User: The target is a STAS domain-containing protein from Pontibacterium, possibly just one domain of it.

Target sequence: MREFNLPESCTVVSVRGLHRQLTELAASQSDVSLNASNVTAIDAASLQTLTAFIIAQNQSGKKTIWTGCSATFTDAVSLLGLKEQLGLL

Starting nanobody: QVQLAESGGGLVQAGGSLRLSCAASGRTSSTKAMGWFRQAPGKERDFVAGILWSSGFTYYADSVKGRFTITRDNYKNTLYLQMDSLKPEDTAVYYCKGAVDLGSGNDYEDVWGQGTLVTVSS

The two are predicted to dock like this:
């Protein structure tokens, strides 16, 4: 299982890097653990990128689990109604 | 245990402005984020704007960016949406939403207001 730690700031400035890293993870064809414990800022584009990654992993039969979520991350996910899509039920 | 009441809707001409208010009451300390959604006739309810309560970080749909401004009054537990440069396409029922922590930090409930109608005439 590959481990991925989300950066402290997941905003438009960093979203291209996040997309590339998640694309590489998807190509590895591995189960993935995601850690959002250090996230202090996250925008809608970054959440959309994560959602697309998790959808792609599910379609390939790969597991994705969350090992931690900051309060900022949880609040944003709840506000935007993405809990189910991100597997945070 | 959290109730939301919207106000400020009405009829306005294109290019005009309105300010929506959403007053939260009850166990307001449990509300972690608040936002506005809208539903035009025959359409699904779409996200408009939102704010994380403690940090003040804001979110906007692309269609309203630069025209709408979300703000909050932490003392009054009230969310505002200033809507400027209104277009007929903004016509919808606007709903206030609260993301309420049920006490575990993982178990959030959505709380919705009853909606306020905004009509923008050309």
């Amino acid at each position: 299982m590959r481990e991925f730690n989300l950066p402290e700031s997941c905003t438009v400035v960093s979203v291209r890097g996040l997309h590339r890293q998640l694309t590489e993870l998807a190509a590895s064809q591995s189960d993935v653990s995601l850690n959002a414990s250090n996230v202090t800022a996250i925008d809608a584009a970054s959440l959309q990128t994560l959602t697309a990654f998790i959808i792609a992993q599910n379609q390939s039969g790969k597991k994705t689990i969350w090992t931690g979520c900051s309060a900022t991350f949880t609040d944003a996910v709840s506000l935007l109604g993405l809990k189910e899509q991100l597997g945070l039920l | 245990q959290v109730q939301l009441a919207e106000s400020g809707g009405g009829l306005v001409q294109a290019g005009g402005s309105l300010r929506l208010s959403c007053a939260a009451s009850g166990r307001t300390s449990s509300t972690k984020a608040m936002g506005w959604f809208r539903q035009a006739p025959g359409k699904e309810r779409d996200f408009v704007a939102g704010i994380l309560w403690s940090s003040g970080f804001t979110y906007y749909a692309d269609s309203v960016k630069g025209r709408f401004t979300i703000t909050r009054d932490n003392y009054k537990n009230t969310l505002y949406l200033q809507m400027d440069s209104l277009k007929p396409e903004d016509t919808a029922v606007y709903y206030c939403k609260g993301a309420v922590d049920l006490g575990s930090g993982n178990d959030y409930e959505d709380v919705w207001g009853q909606g306020t109608l905004v009509t923008v005439s050309s």

Advisor: All structures and binding effects here are predictions from computer-built interfaces, not measurements.

User: Numbering straight along each chain, would I51F, Y59K, A99S and D107L together hurt how the nanobody sticks to the target?

Advisor: Yes, they're predicted to hurt, and no reliable binding pose emerges. In the starting binder, Y59 in CDR2 hydrogen-bonds to the backbone of target I42 and lies against target D43, A44, L79 and L80. Binder A99 meets target S78, while I51 and D107 have little or no contact. Lysine may be a poor substitute for a ring beside leucines, but no single replacement can be blamed.

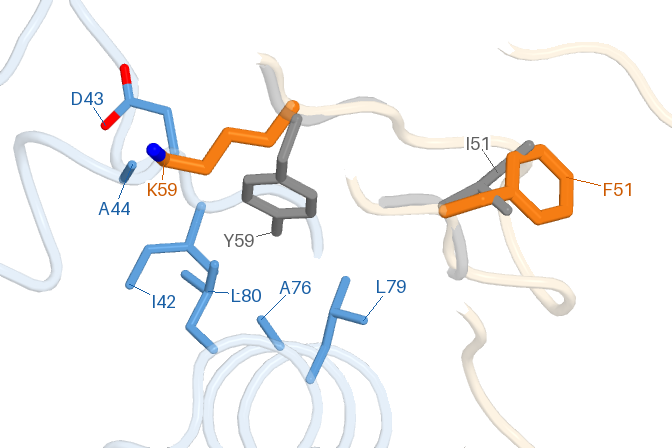
Y59K and I51F laid onto the earlier pose near target I42, D43, L79 and L80, with old side chains gray, new ones orange and target residues blue. Throughout, dashed lines are the polar contacts of just the one model drawn; the text counts only contacts that most of the models share.

User: Rate Y59V alone: helps, hurts, or neutral?

Advisor: It hurts, by prediction, again leaving no dependable pose. Valine is hydrophobic but short, so it probably cannot span the surface from target I42 to L80 as tyrosine does.

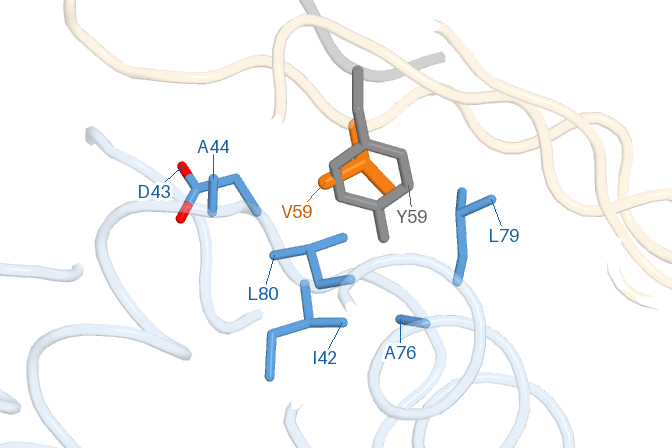
Y59V beside target I42, D43, A44, L79 and L80.

User: Do Y59W and Y108L undermine what the parent sequence, our best so far, already does well?

Advisor: Yes, they're expected to undermine it, and the binder cannot be placed with confidence. Besides enlarging the ring at 59, this design removes Y108 in CDR3, which rests on target T74, D75 and S78 and hydrogen-bonds to D75. Either change could be responsible.

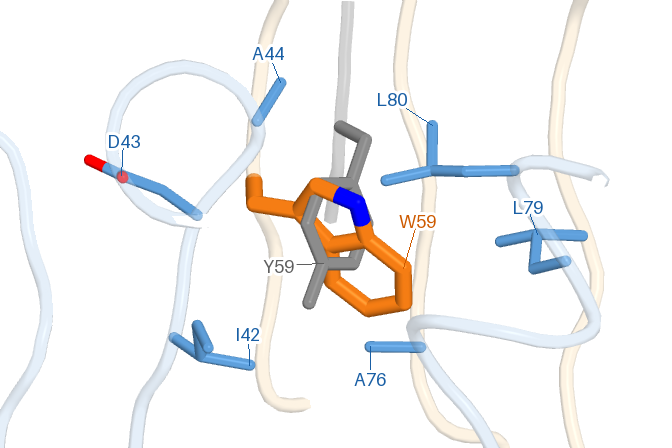
Y59W beside target I42, D43, A44, L79 and L80.

User: Would Y59F weaken binding?

Advisor: No, it should help, actually, and this becomes the parent sequence. Without the hydroxyl, the bond to target I42 goes, but the ring keeps target D43, L79 and L80 and trades A44 for A76. Binder F47 picks up target A44, binder L52 reaches T72, and binder K65 forms a salt bridge with D43. These gains may outweigh the losses, which include binder K97's bond to the S78 backbone and binder Y108's contact with T74.

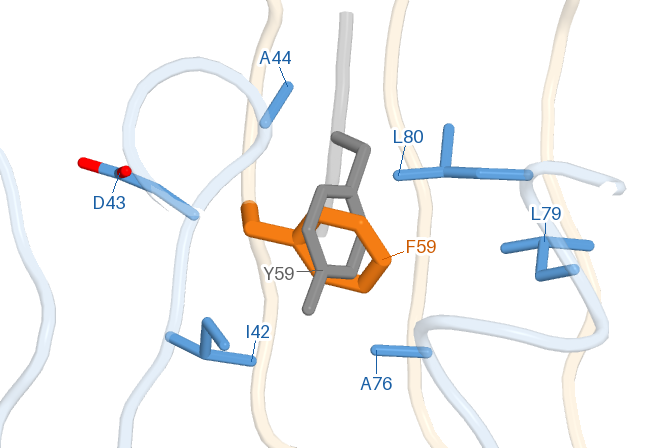
Y59F among target I42, D43, A76, L79 and L80.

User: How do K32R and A99V rate together?

Advisor: They help in the prediction, and both carry forward. In CDR1, K32 only grazes target D75, whereas arginine lies against it and forms a salt bridge. In CDR3, the larger valine keeps alanine's contact with target S78 and adds L79. A backbone hydrogen bond from binder N106 to target K83 is lost. Both the charge pairing and the added hydrophobic contact are plausible contributors.

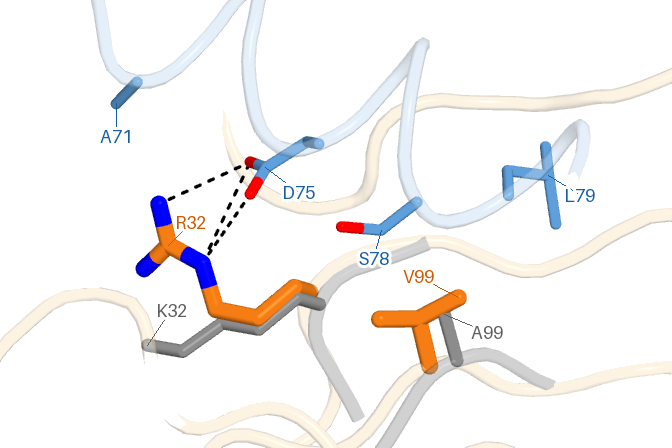
A99V and K32R near target D75, S78 and L79.

User: Does L52D undermine the parent sequence?

Advisor: Yes, the predicted damage is large, with no credible pose left. Binder L52 in CDR2 sits against target T72, D75 and A76. Aspartate would remove that nonpolar cover and put a negative charge beside D75, which probably repels it.

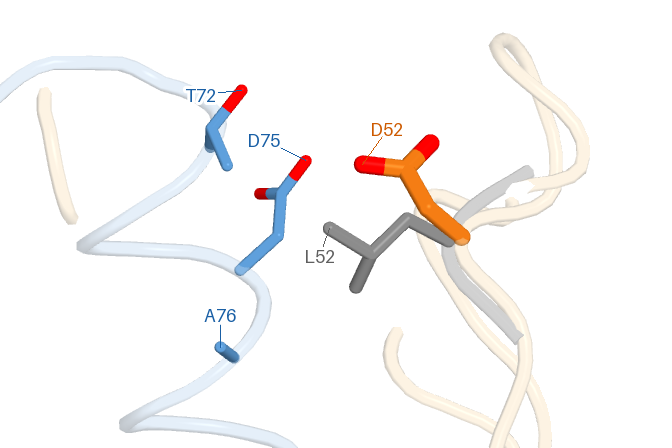
L52D laid onto the earlier pose beside target T72, D75 and A76.

User: Would going back with F59Y hurt?

Advisor: No, it's predicted to help, so tyrosine returns to the parent sequence. It regains the bond to the target's I42 backbone and contacts A44 instead of A76. Binder F57 shifts from target A41 to D43, while binder F47 and L52 let go of A44 and T72. The preference has flipped now that the binder has R32 and V99, so the hydroxyl's value may depend on the surrounding sequence. The contacts don't show why.

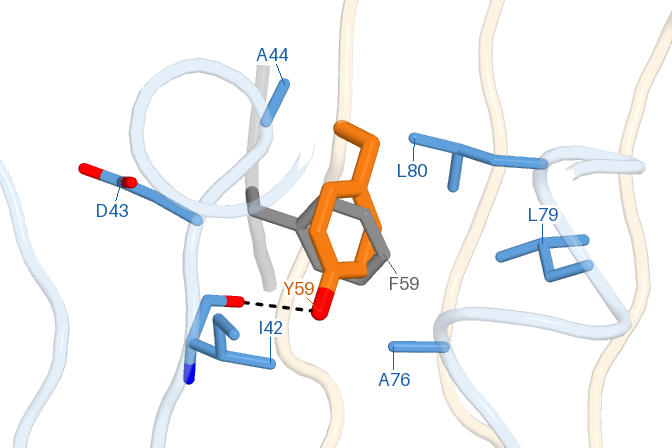
F59Y among target I42, D43, A44, L79 and L80.

User: Rate the combination T31I, W53V, F57R and Y108L.

Advisor: It helps, as modelled, and all four join the parent sequence. Binder positions 31 and 53 make no lasting target contact before or after. F57 leans on target D43, while R57 only skims T11, A41, I42 and D43. L108 keeps tyrosine's contact with target T74 but gives up D75, hydrogen bond included. The contacts don't explain the gain, though it shows that Y108 is dispensable in this combination.

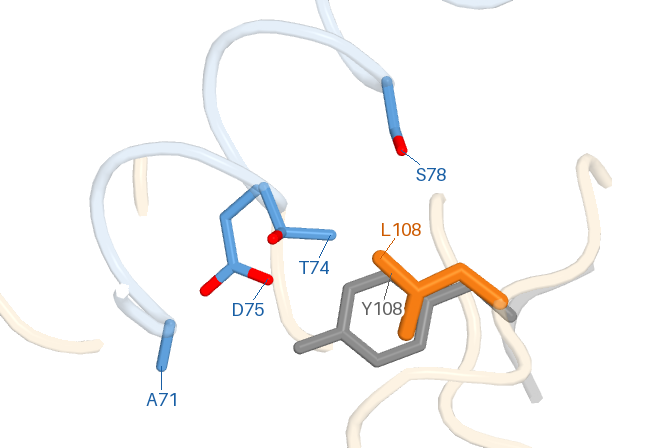
Y108L near target T74, D75 and S78.

User: Do L52M and V99T undermine what the parent sequence does well?

Advisor: Yes, they're predicted to undermine it badly. Methionine keeps leucine's contact with target D75 and adds A76, and binder F47 gains target L79. Threonine, however, hardly reaches target S78 and L79, where valine sits snugly. It has valine's shape with a hydroxyl in place of a methyl, which may suit a leucine neighbour poorly, but this design cannot separate the replacements.

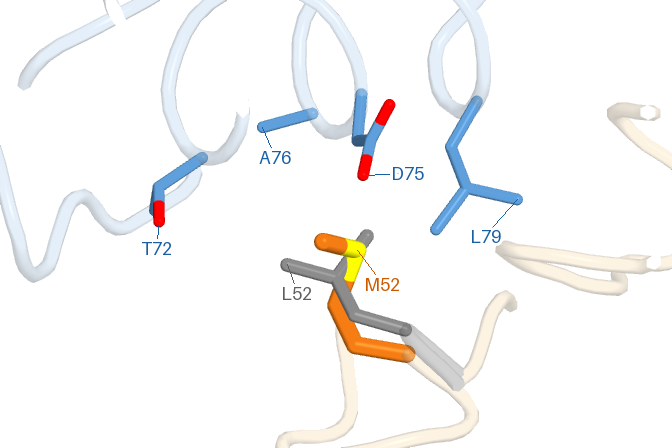
L52M beside target D75, A76 and L79.

User: Would G35S hurt binding?

Advisor: Yes, it's predicted to hurt. Binder G35 in CDR1 just brushes target L79. Serine hydrogen-bonds to that residue's backbone, and binder F47 and L52 also come against L79, so the contacts alone don't account for the decline. Burying a hydroxyl in a tight space may cost more than the bond repays.

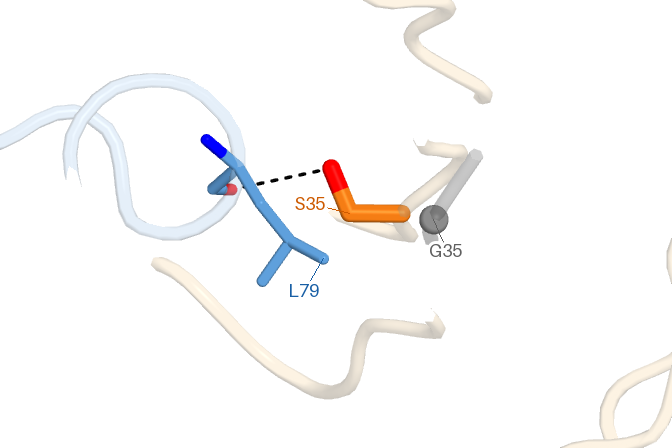
G35S beside target L79.

User: What about G50L: helps, hurts, or neutral?

Advisor: It hurts severely in the prediction, and no trustworthy pose remains. Binder G50 in CDR2 also lies at the edge of target L79. Leucine is a natural partner for another leucine, but it needs room, and glycine's lack of a side chain may be what lets the target come close.

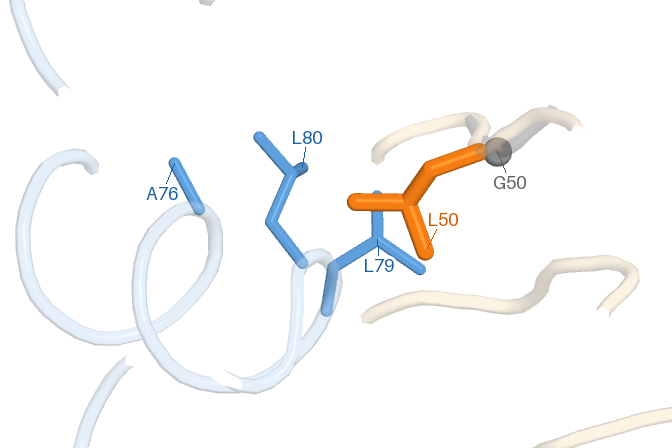
G50L laid onto the earlier pose near target A76, L79 and L80.

User: Do V99P and N106R undermine the parent sequence?

Advisor: No, they're expected to keep pace, and the parent sequence stays. Proline holds on to target S78 but loses L79, while binder L108 gains S78. At 106 in CDR3, arginine merely grazes target T74, as asparagine does. Valine's contact with L79 therefore seems replaceable, at least with another compact nonpolar residue there.

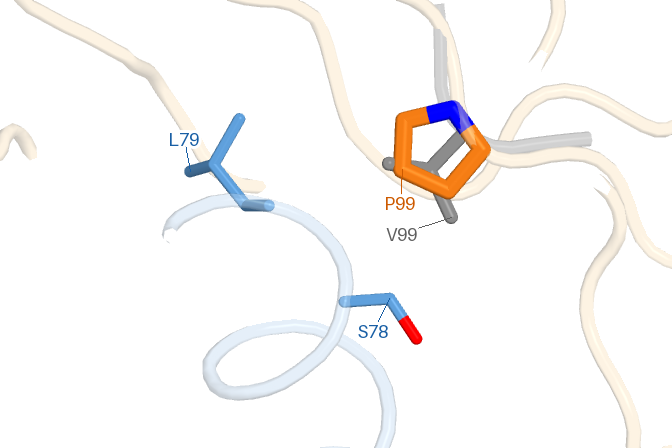
V99P beside target S78 and L79.

User: Would R32Y with N106R hurt?

Advisor: Yes, a large loss is predicted. Y32 still lies against target D75 but cannot form a salt bridge. R106 takes up a bridge to D75 and contacts target A71, while binder L108 loses T74. Since N106R is tolerated in the previous design, suspicion falls on R32Y. A bridge from elsewhere apparently does not make up for the one from 32.

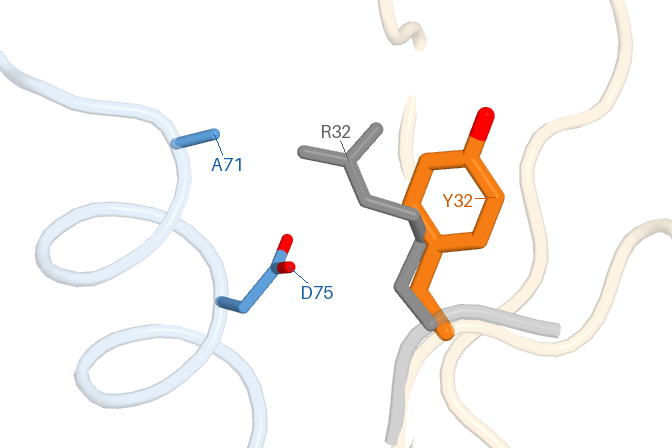
R32Y near target A71 and D75.

User: Rate I51L with L52V.

Advisor: The pair is predicted to hurt. Binder position 51 still only brushes target L79, and 52 still meets target D75. Binder F47 gains L79 and V99 loses it. These modest shifts offer no clear explanation, though a shorter, differently branched side chain at 52 may fit less well.

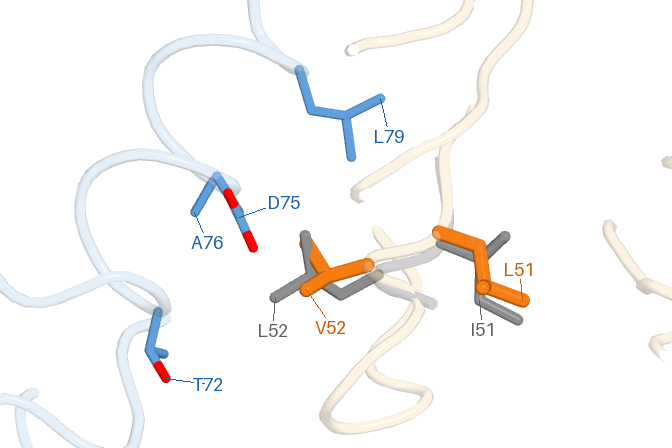
L52V and I51L near target D75, A76 and L79.

User: Do G50Q and R57L undermine the parent sequence?

Advisor: Yes, heavily, by prediction, with no convincing pose. Both binder positions start with only light contact, G50 with target L79 and R57 with T11 and A41 to D43. Glutamine could crowd position 50 as leucine seems to, although R57L may contribute too.

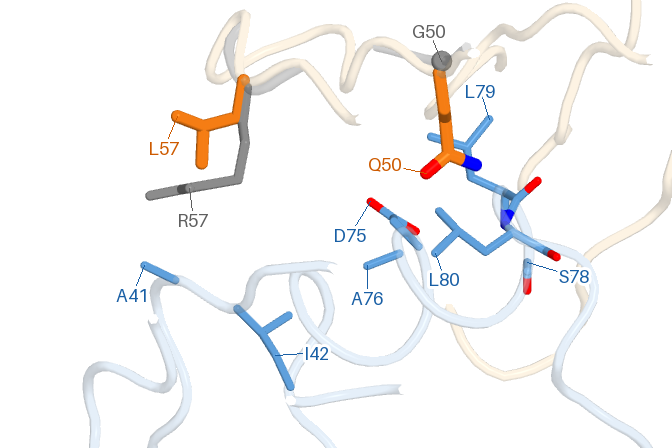
R57L and G50Q laid onto the earlier pose near target A41, I42, L79 and L80.

User: Would L52M hurt on its own?

Advisor: Yes, it's predicted to hurt, though less than it does alongside V99T, which suggests that threonine adds its own penalty. Methionine again adds target A76 to leucine's D75 contact, and binder F47 gains target L79. Extra contact does not guarantee a better fit, and the more flexible side chain may be costlier to hold in place.

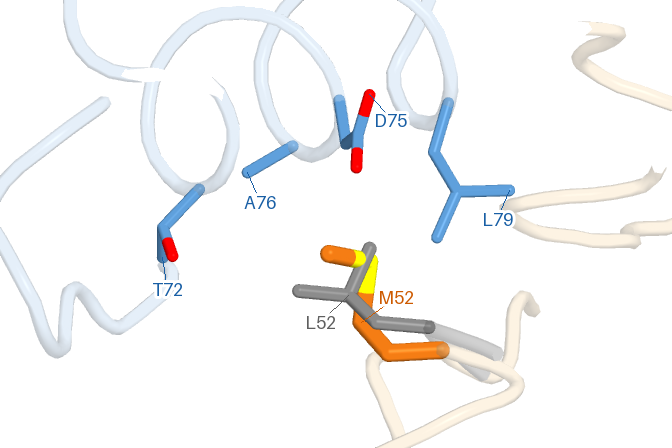
L52M beside target D75, A76 and L79.

User: How do M34F, L52S, Y59I and N106L rate?

Advisor: They hurt greatly in the prediction, leaving the pose unresolved. Binder M34 and N106 only graze target L79 and T74, respectively. The likelier causes are shrinking L52 against target D75 and removing Y59's ring and its bond to target I42, but neither is isolated here.

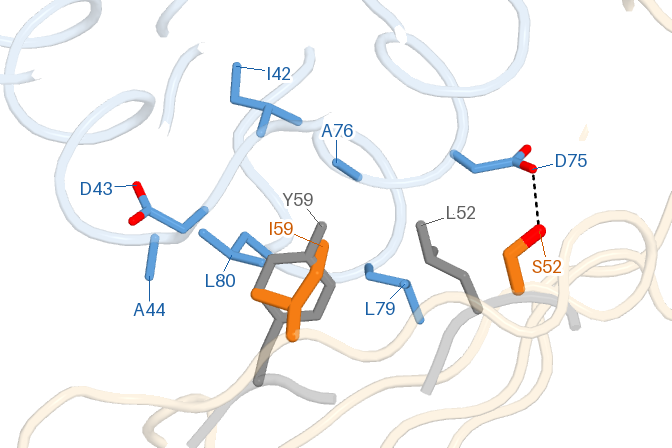
Y59I and L52S near target I42, D43, D75, L79 and L80.

User: Does Y59W alone undermine the parent sequence?

Advisor: Yes, it's expected to undermine it substantially. Tryptophan keeps target L79 and L80 and adds A76, and binder K97 comes against L79, but target I42, D43 and A44 are all lost. Phenylalanine also lacks the bond to I42 yet keeps D43 and fares well earlier, so the trouble is probably the bulkier ring's fit as much as the missing hydroxyl.

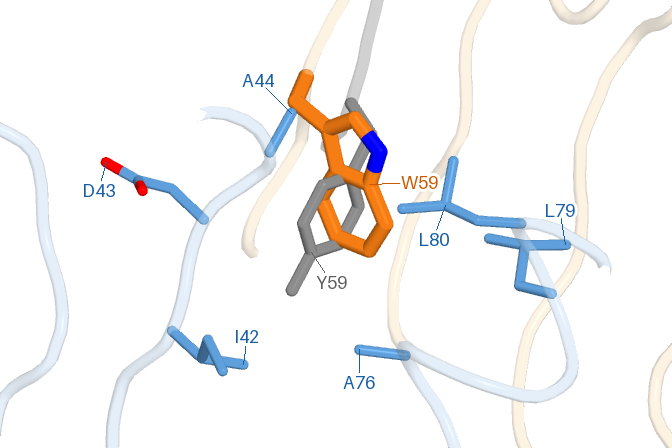
Y59W among target I42, D43, A76, L79 and L80.

User: Would N106G hurt binding?

Advisor: No, likely no real effect, and the parent sequence is unchanged. Binder N106 scarcely meets target T74 and glycine makes no stable contact, so there seems to be little to lose.

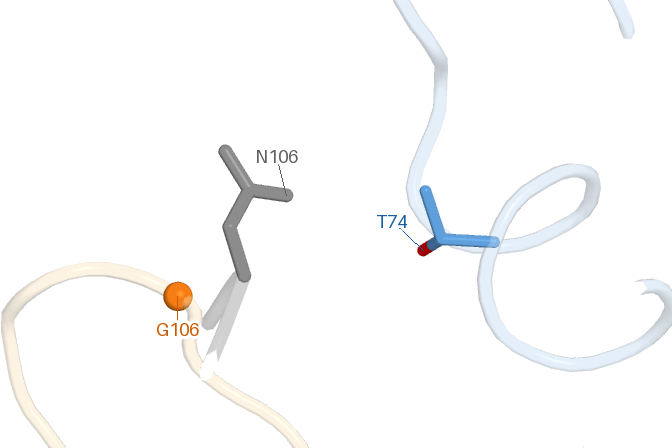
N106G near target T74.

User: Which design comes out best overall?

Advisor: The one carrying T31I, K32R, W53V, F57R, A99V and Y108L, with Y59 restored. It is predicted to bind far better than the starting nanobody, and its interface is modelled with confidence.

Final sequence: QVQLAESGGGLVQAGGSLRLSCAASGRTSSIRAMGWFRQAPGKERDFVAGILVSSGRTYYADSVKGRFTITRDNYKNTLYLQMDSLKPEDTAVYYCKGVVDLGSGNDLEDVWGQGTLVTVSS

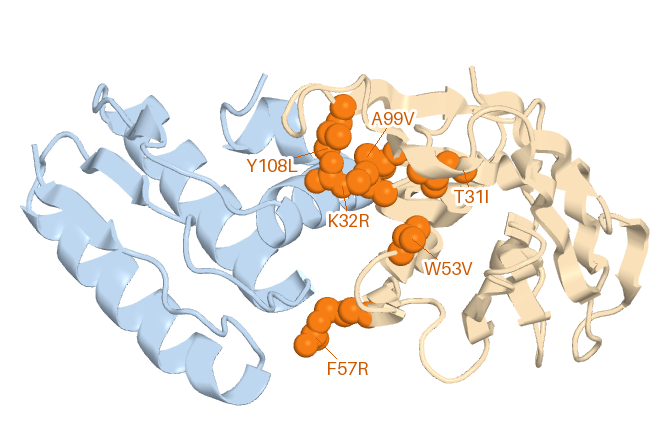
The final complex, with the target pale blue, the binder pale orange and side chains that differ from the start as orange spheres.

User: What does this target want from a binder?

Advisor: The predictions favor covering the target's helical surface from T74 to L80 while reaching across to I42, D43 and A44. Binder position 59 spans both and needs a single aromatic ring, preferably tyrosine in the final setting. Target L79 and L80 also take nonpolar contacts from binder A33 and framework F47, and binder K97 hydrogen-bonds to the backbone of S78 and L79, though those three binder residues are never varied.

Target D75 appears best served by arginine at binder 32 and leucine at 52. A compact nonpolar residue such as valine suits 99, against target S78 and L79. Leucine is enough at 108 against target T74, and 106 seems tolerant.

The predictions disfavor replacing the binder's glycines at 35 and 50, putting an acid or methionine at 52, or using tryptophan or a non-aromatic residue at 59, and probably a polar residue at 99. Around target L79, leaving room appears to matter more than adding contacts.